# An antibody Fv against a β-strand of S-adenosylmethionine decarboxylase

An isoleucine on a β-strand lies at the centre of this site on bacterial S-adenosylmethionine decarboxylase, an enzyme of polyamine synthesis. It offers a binder a nonpolar side chain to pack against and a backbone open to hydrogen bonding.

Target sequence: MPYKRIVIDGVRHYGKHVILTASGCNAALLEKVKIADFCRDMVKRIDMVAFGEPFVERFGDGDEVGISAVQLIQTSAITIHTNDEARDMYLDVFSCKDFEADAVVQAVKDWFAPAGIESQTLLRK

Starting Fv: VH: EVQLVESGGGLVQPGGSLRLSCAASGFNFRSYYMNWVRQAPGKGLEWVGEIRSKSRSYTTHYAESVKGRFTISRDDSKNSLYLQMNSLKTEDTAVYYCARQFWLVIRNDPPLYDIDPWGQGTTVTVSS VL: DIVMTQTPLSLSVTPGQPASISCKSSQSLLLSDGYSYVNWVLQKPGQSPQRLIYEVSYRASGVPDRFSGSGSGTDFTLKISRVEAEDVGVYYCMQGIGPITFGQGTKLEIK

Structure prediction before any mutation:
Amino acid sequence: MPYKRIVIDGVRHYGKHVILTASGCNAALLEKVKIADFCRDMVKRIDMVAFGEPFVERFGDGDEVGISAVQLIQTSAITIHTNDEARDMYLDVFSCKDFEADAVVQAVKDWFAPAGIESQTLLRK
Amino acid sequence: EVQLVESGGGLVQPGGSLRLSCAASGFNFRSYYMNWVRQAPGKGLEWVGEIRSKSRSYTTHYAESVKGRFTISRDDSKNSLYLQMNSLKTEDTAVYYCARQFWLVIRNDPPLYDIDPWGQGTTVTVSS
Amino acid sequence: DIVMTQTPLSLSVTPGQPASISCKSSQSLLLSDGYSYVNWVLQKPGQSPQRLIYEVSYRASGVPDRFSGSGSGTDFTLKISRVEAEDVGVYYCMQGIGPITFGQGTKLEIK
């Protein structure tokens, strides 16, 4: 299974998935341009190659208003969903190439200065 | 720019009361936990207590040395943190700092906390 | 409560020479992600405390690279590769797993 390139204890995995919630982010979270730039910076921090530009759009009504973003990377994706009122960010970094989960945490701290972070890393077979 | 500015310090007699304020700006105050930390003259840093965000029901925790005498509160509409100090003792003489608290949860681990930034401090002197 | 014990409590250093400060915790600070979470705070004379190092080894914004942190579990170290005059002050280690606690402080002076 040569496409499963992440090997841990003799077991091959397709990908590494960091699931992160950032609470109480700063005002950069409200700006599509900042979200787009964050995606570009994240790709560099996790040592990946972007596939195209980040797709960033506002969605939702009322208390659900926020920004959604997708940045394709070869051959995986970064996805973001936010809530304007709560200043919450829901981030998924999924890659078939290994990367440091702490790099994701530090990037979120640098860009959005959240009040708190919940983070979990999964290996996908 | 994140700023924390304490006020309300002064001279008070033992058994008296004093209320400290901390004005916050440059961040989403209502989402953060906040702390008070004090430093007696010529001594090290001593954590006084915390107040959590609205999502954590504004829960407070205190150092044993001040429990029952000090009350931490906040007003999110004014971006303000408060410390009500009652039954003051000479050993409460210190510079009082407010500080912003960051929390991190990894998987099912207990939360861990970091504090940054700190205010400039306000001096409380308790003497006859 | 987790006790943080610093050594030495006072340090006198000739400018340009290295300095090292030890911090030991009364219980392990290792989390399930394999990392430990200890901070270092510097209080310069007449100033409020400032974060110097966070999460054992990350330098806060504006901190020169002559400052480095290391350690894991119960044993942590702050090193200054070449002490300069502006480095004088009191250094505190800090943990945040339980109620926040500080070390006793290490006063750094220029000899």

Residues are numbered sequentially along each chain, not by an antibody scheme. Binder residues carry the label VH or VL, and the rest belong to the target. All structures and binding outcomes here come from computation, and none has been tested by experiment.

The isoleucine is I117. In the starting design, CDR-H3 runs beside it and pairs with the backbone of A115, I117 and S119. CDR-H1 meets the preceding loop at A113 and P114, while VL faces a helix bearing D102, Q106 and K109.

## CDR-H1 and the entry to the strand

The first mutant combines VH Y32F and VH W103L, and per the model, the pair probably lowers affinity greatly. VH Y32 normally hydrogen-bonds to the backbone of A113 and P114 and rests on P114 and A115. VH W103 pairs with the backbone of A115 and I117 and covers S23 and the stretch from A115 to E118. The substitutions remove a hydroxyl and a broad aromatic ring. The mutant has no reliable predicted placement, so this comparison alone cannot apportion the damage.

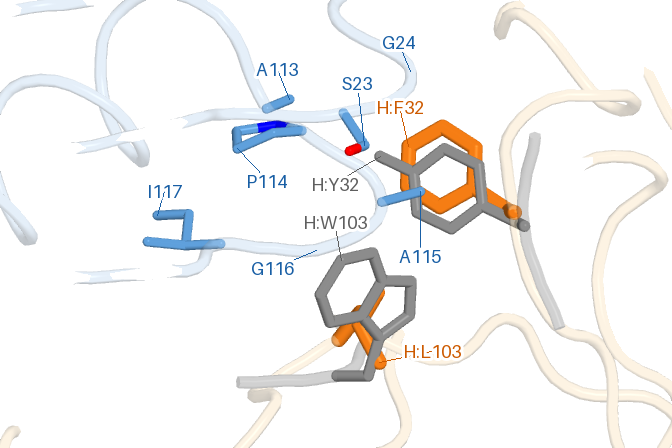
VH W103L and VH Y32F are laid onto the earlier pose near target S23 and A113 to I117, with old side chains gray, new ones orange and target residues blue. Only one of the repeated predictions is pictured each time, with dashes for its possible hydrogen bonds; the text goes by what most predictions agree on, which may be fewer bonds.

Versus the best design so far, still the starting Fv, the VH S31E mutant is predicted to be much the weaker binder. This CDR-H1 serine only grazes G24, A86 and A115, yet with glutamate the model cannot place the Fv with confidence. A longer, charged side chain may lack the room, or the access to water, that it needs here.

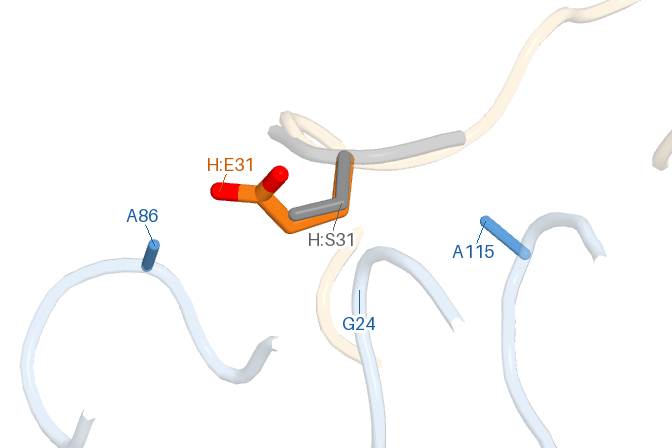
VH S31E is shown with target G24, A86 and A115.

Carrying VH W103L and VL P99Y, the binder is expected to attach far less firmly. VL P99, in CDR-L3, has no lasting contact with the target, although replacing a proline can reshape a loop. VH W103 again gives up the ring that lies across the strand. No dependable complex emerges, and either substitution could contribute.

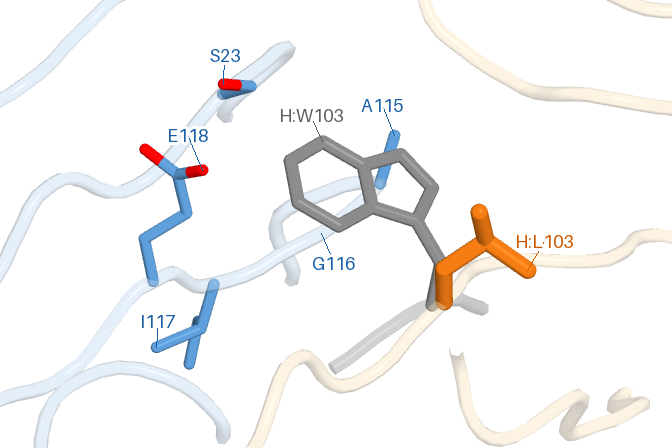
VH W103L is overlaid on the earlier pose beside target S23 and A115 to E118.

## CDR-H3 along the strand

In the prediction, VH V105L together with VL Y54H seems to diminish affinity sharply. VH V105 pairs with the backbone of I117 and S119 and leans on E118, while the framework residue VL Y54 hydrogen-bonds to Q106. Leucine branches differently from valine, and histidine has less reach than tyrosine. With the mutant's position uncertain, however, the contacts cannot show which matters.

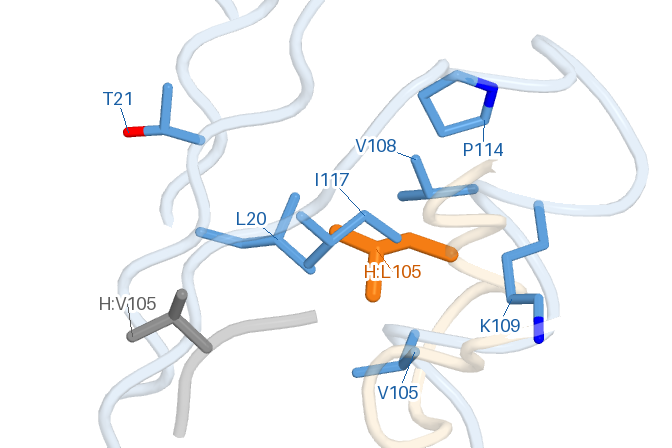
VH V105L is laid onto the earlier pose, with target residues including K109, P114 and I117.

Per the model, VH L104F with VH I106G probably lowers affinity by a wide margin. VH L104 sits against I117, and VH I106 just brushes S119. The mutant settles into no convincing arrangement. Phenylalanine may crowd the interface, or glycine may loosen a segment that must stay extended to pair with the strand.

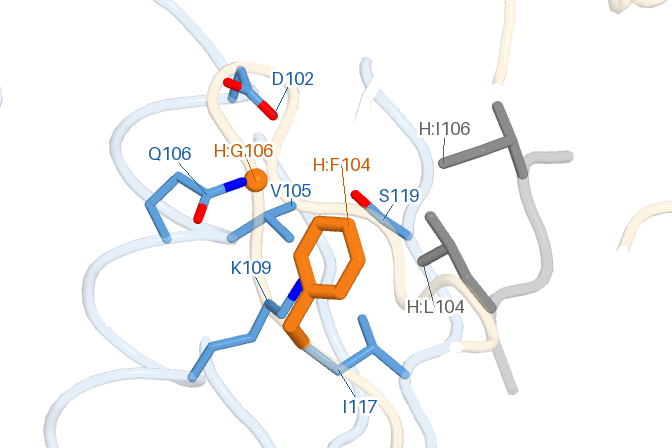
VH L104F and VH I106G are superposed on the earlier pose, with target V105, K109, I117 and S119.

Versus the best design so far, the mutant with VH W103L alone is predicted to be a far weaker binder. It too cannot be placed reliably. Leucine could in principle make the same backbone bonds to A115 and I117, so the likely loss is the broad packing of the indole ring. This substitution is enough to account for the earlier double mutants that contain it, whatever their other substitutions do.

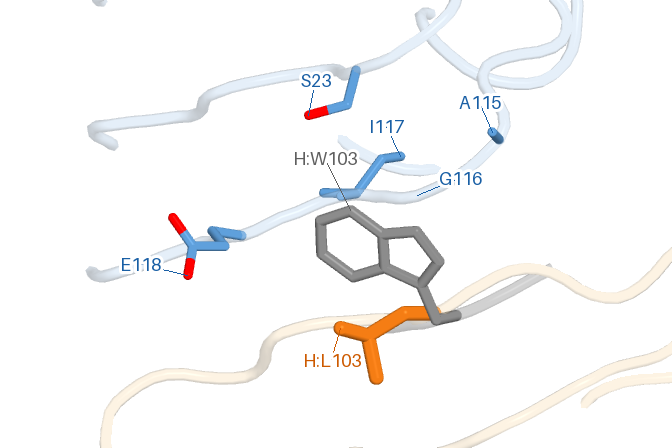
VH W103L alone is set on the earlier pose against target S23 and A115 to E118.

## The helix face and the far end of the strand

Carrying VL Y58R, the binder is expected to attach about as firmly as before. The CDR-L2 tyrosine hydrogen-bonds to D102 and lies against D102 and Q106. Arginine forms a salt bridge with D102 and still touches Q106. One polar contact apparently stands in for another, and the starting design is retained.

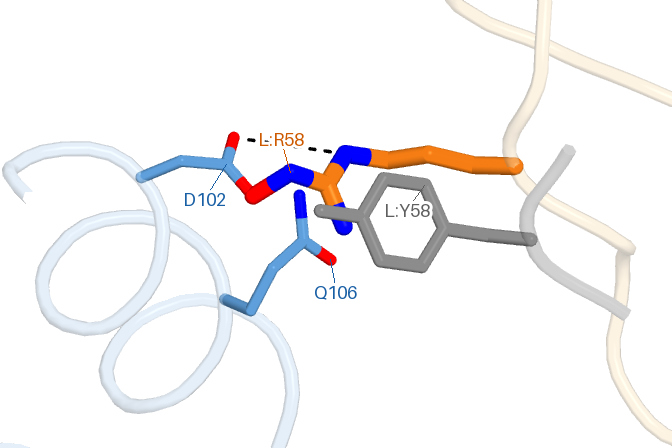
VL Y58R is shown with target D102 and Q106.

VH R107N seems to enhance predicted affinity greatly. Like arginine, asparagine at this CDR-H3 position pairs with the backbone of S119, but it also hydrogen-bonds to the backbone of T121. Its short amide plausibly suits a partner so close by, extending the hold along the strand. Elsewhere, VL Y35 takes over packing against D102 from VL Y58, and VL Y54 loses its bond to Q106. This mutant becomes the best design so far.

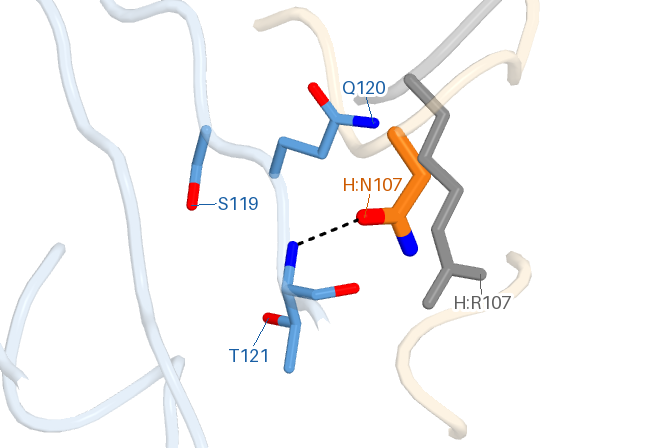
VH R107N appears beside target S119, Q120 and T121.

Per the model, adding VH L104M and VL Y58Q probably leaves affinity about the same. Methionine, also nonpolar, rests on I117 as leucine does. The glutamine makes no persistent contact, giving up the tyrosine's hold on D102 and Q106. Hydrogen bonds from VL Y35 to E100 and from VL E55 to Q106 also disappear. These contacts appear dispensable, unless methionine offsets their loss. Neither substitution is kept.

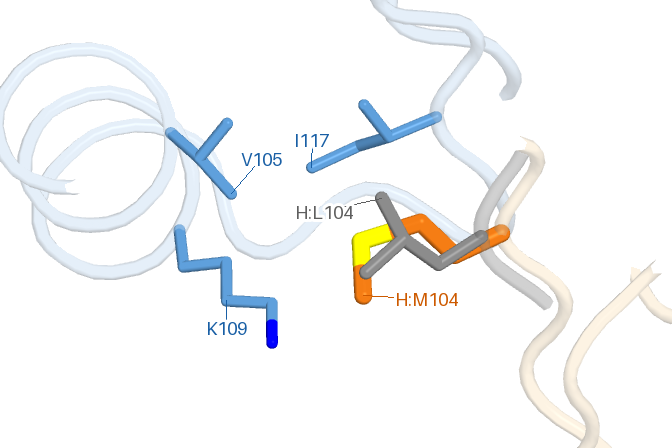
VH L104M is drawn with target V105, K109 and I117.

Versus the best design so far, the VL E55T mutant is computed to be much the weaker binder. The CDR-L2 glutamate forms a salt bridge with K109 and a hydrogen bond with Q106, despite lying near the similarly charged D102. Threonine hardly reaches the helix. VL R51 now sits close to K109, positive against positive, and VL Y54 gains contact with Q106 as VL Y58 loses it. Since the preceding mutant sheds the glutamate's bond to Q106 at little apparent cost, the salt bridge is probably the larger loss. VL E55 stays.

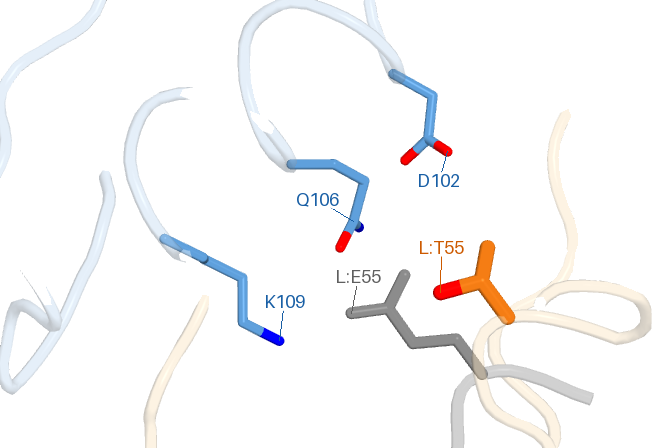
VL E55T is shown with target D102, Q106 and K109.

## The middle of the strand and the flanking loops

Carrying VH V105K, the binder is predicted to attach more firmly. Lysine keeps valine's backbone pairing with I117 and S119 and its packing against E118, so the contacts do not explain the gain. A positive charge near E118 may help, although no salt bridge appears. The substitution joins VH R107N in the best design so far.

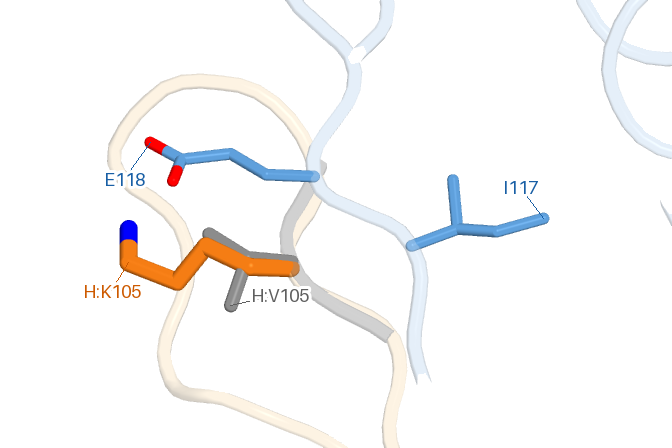
VH V105K appears beside target I117 and E118.

VH Y32F combined with VL Y35K seems to enhance modelled affinity. In the best design so far, VH Y32 bonds to the backbone of A113 and rests on A115. Phenylalanine loses that bond but packs against both P114 and A115. In CDR-L1, VL K35 keeps the tyrosine's contact with D102 and loses its hydrogen bond to E100. Better nonpolar packing, a positive charge near acidic residues, or both could be responsible. The substitutions are carried forward together.

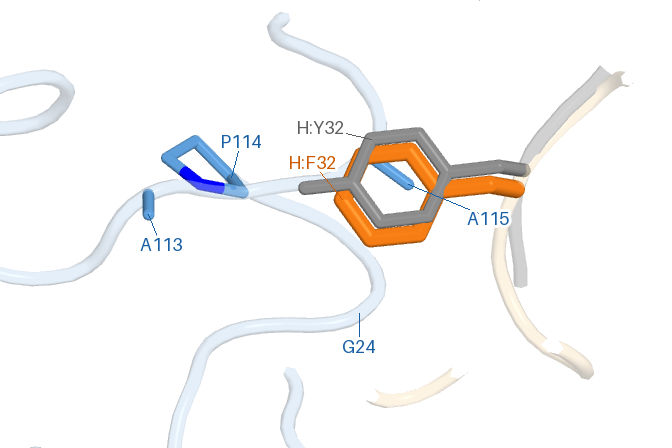
VH Y32F is shown with target G24, A113, P114 and A115.

## CDR-H3 side chains beside the helix and strand

Per the model, VH L104R probably lowers affinity. Arginine leaves I117 to form a salt bridge with D102 and lie against the target's V105, while VL K35 gains a salt bridge with E100. The new charge pairs apparently do not repay the lost nonpolar contact, perhaps because charged groups must shed water to meet. Leucine is retained.

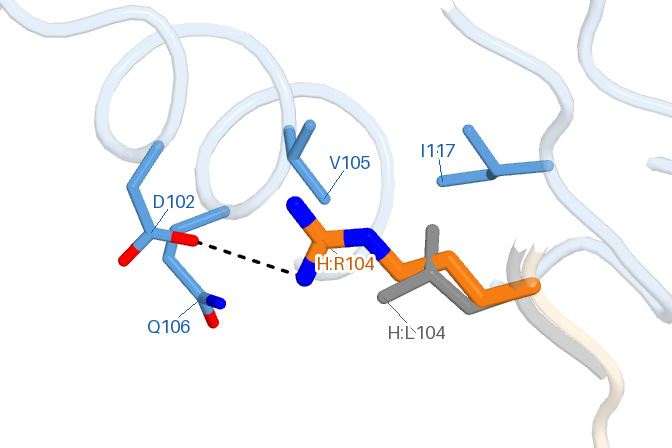
VH L104R is drawn with target D102, V105, Q106 and I117.

Versus the best design so far, the VH N107H mutant is predicted to be the weaker binder. Histidine preserves the bonds to the backbone of S119 and T121 and adds packing against Q120, so no lost contact explains the result. Since asparagine outperforms both arginine and histidine, a compact polar group may simply fit with less strain. Asparagine stays.

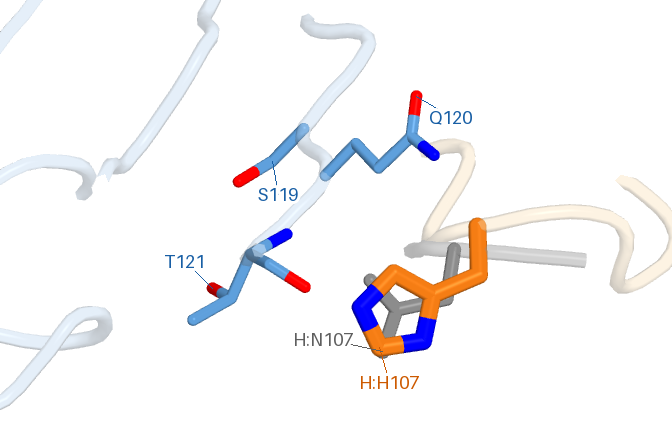
VH N107H appears beside target S119, Q120 and T121.

## The whole interface

The best design overall carries VH Y32F, VH V105K, VH R107N and VL Y35K. It is predicted to bind far better than the starting Fv, and its interface is modelled with confidence.

Final Fv: VH: EVQLVESGGGLVQPGGSLRLSCAASGFNFRSFYMNWVRQAPGKGLEWVGEIRSKSRSYTTHYAESVKGRFTISRDDSKNSLYLQMNSLKTEDTAVYYCARQFWLKINNDPPLYDIDPWGQGTTVTVSS VL: DIVMTQTPLSLSVTPGQPASISCKSSQSLLLSDGKSYVNWVLQKPGQSPQRLIYEVSYRASGVPDRFSGSGSGTDFTLKISRVEAEDVGVYYCMQGIGPITFGQGTKLEIK

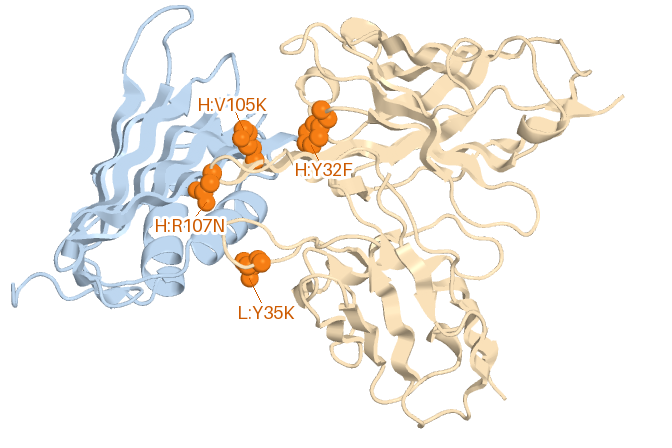
The final complex has the target in pale blue and the binder in pale orange, with side chains that differ from the start as orange spheres.

The predictions favor a CDR-H3 that pairs with the target's backbone from A115 to S119, with VH F102 packed near K109 and P114. Along this loop they favor the broad ring of tryptophan at VH 103, a nonpolar chain such as leucine against I117 at VH 104, lysine over valine beside E118 at VH 105, and a compact asparagine reaching T121 at VH 107. On the helix, they favor glutamate at VL 55 opposite K109, whereas VL 58 tolerates other polar side chains. Phenylalanine at VH 32 and lysine at VL 35 are favored as a pair.

They disfavor leucine at VH 103, glutamate in place of the small serine at VH 31, arginine at VH 104, bulkier residues at VH 107 and removal of the charge at VL 55. An added salt bridge or packing contact is no assurance of better predicted binding, especially if it costs the contact with I117.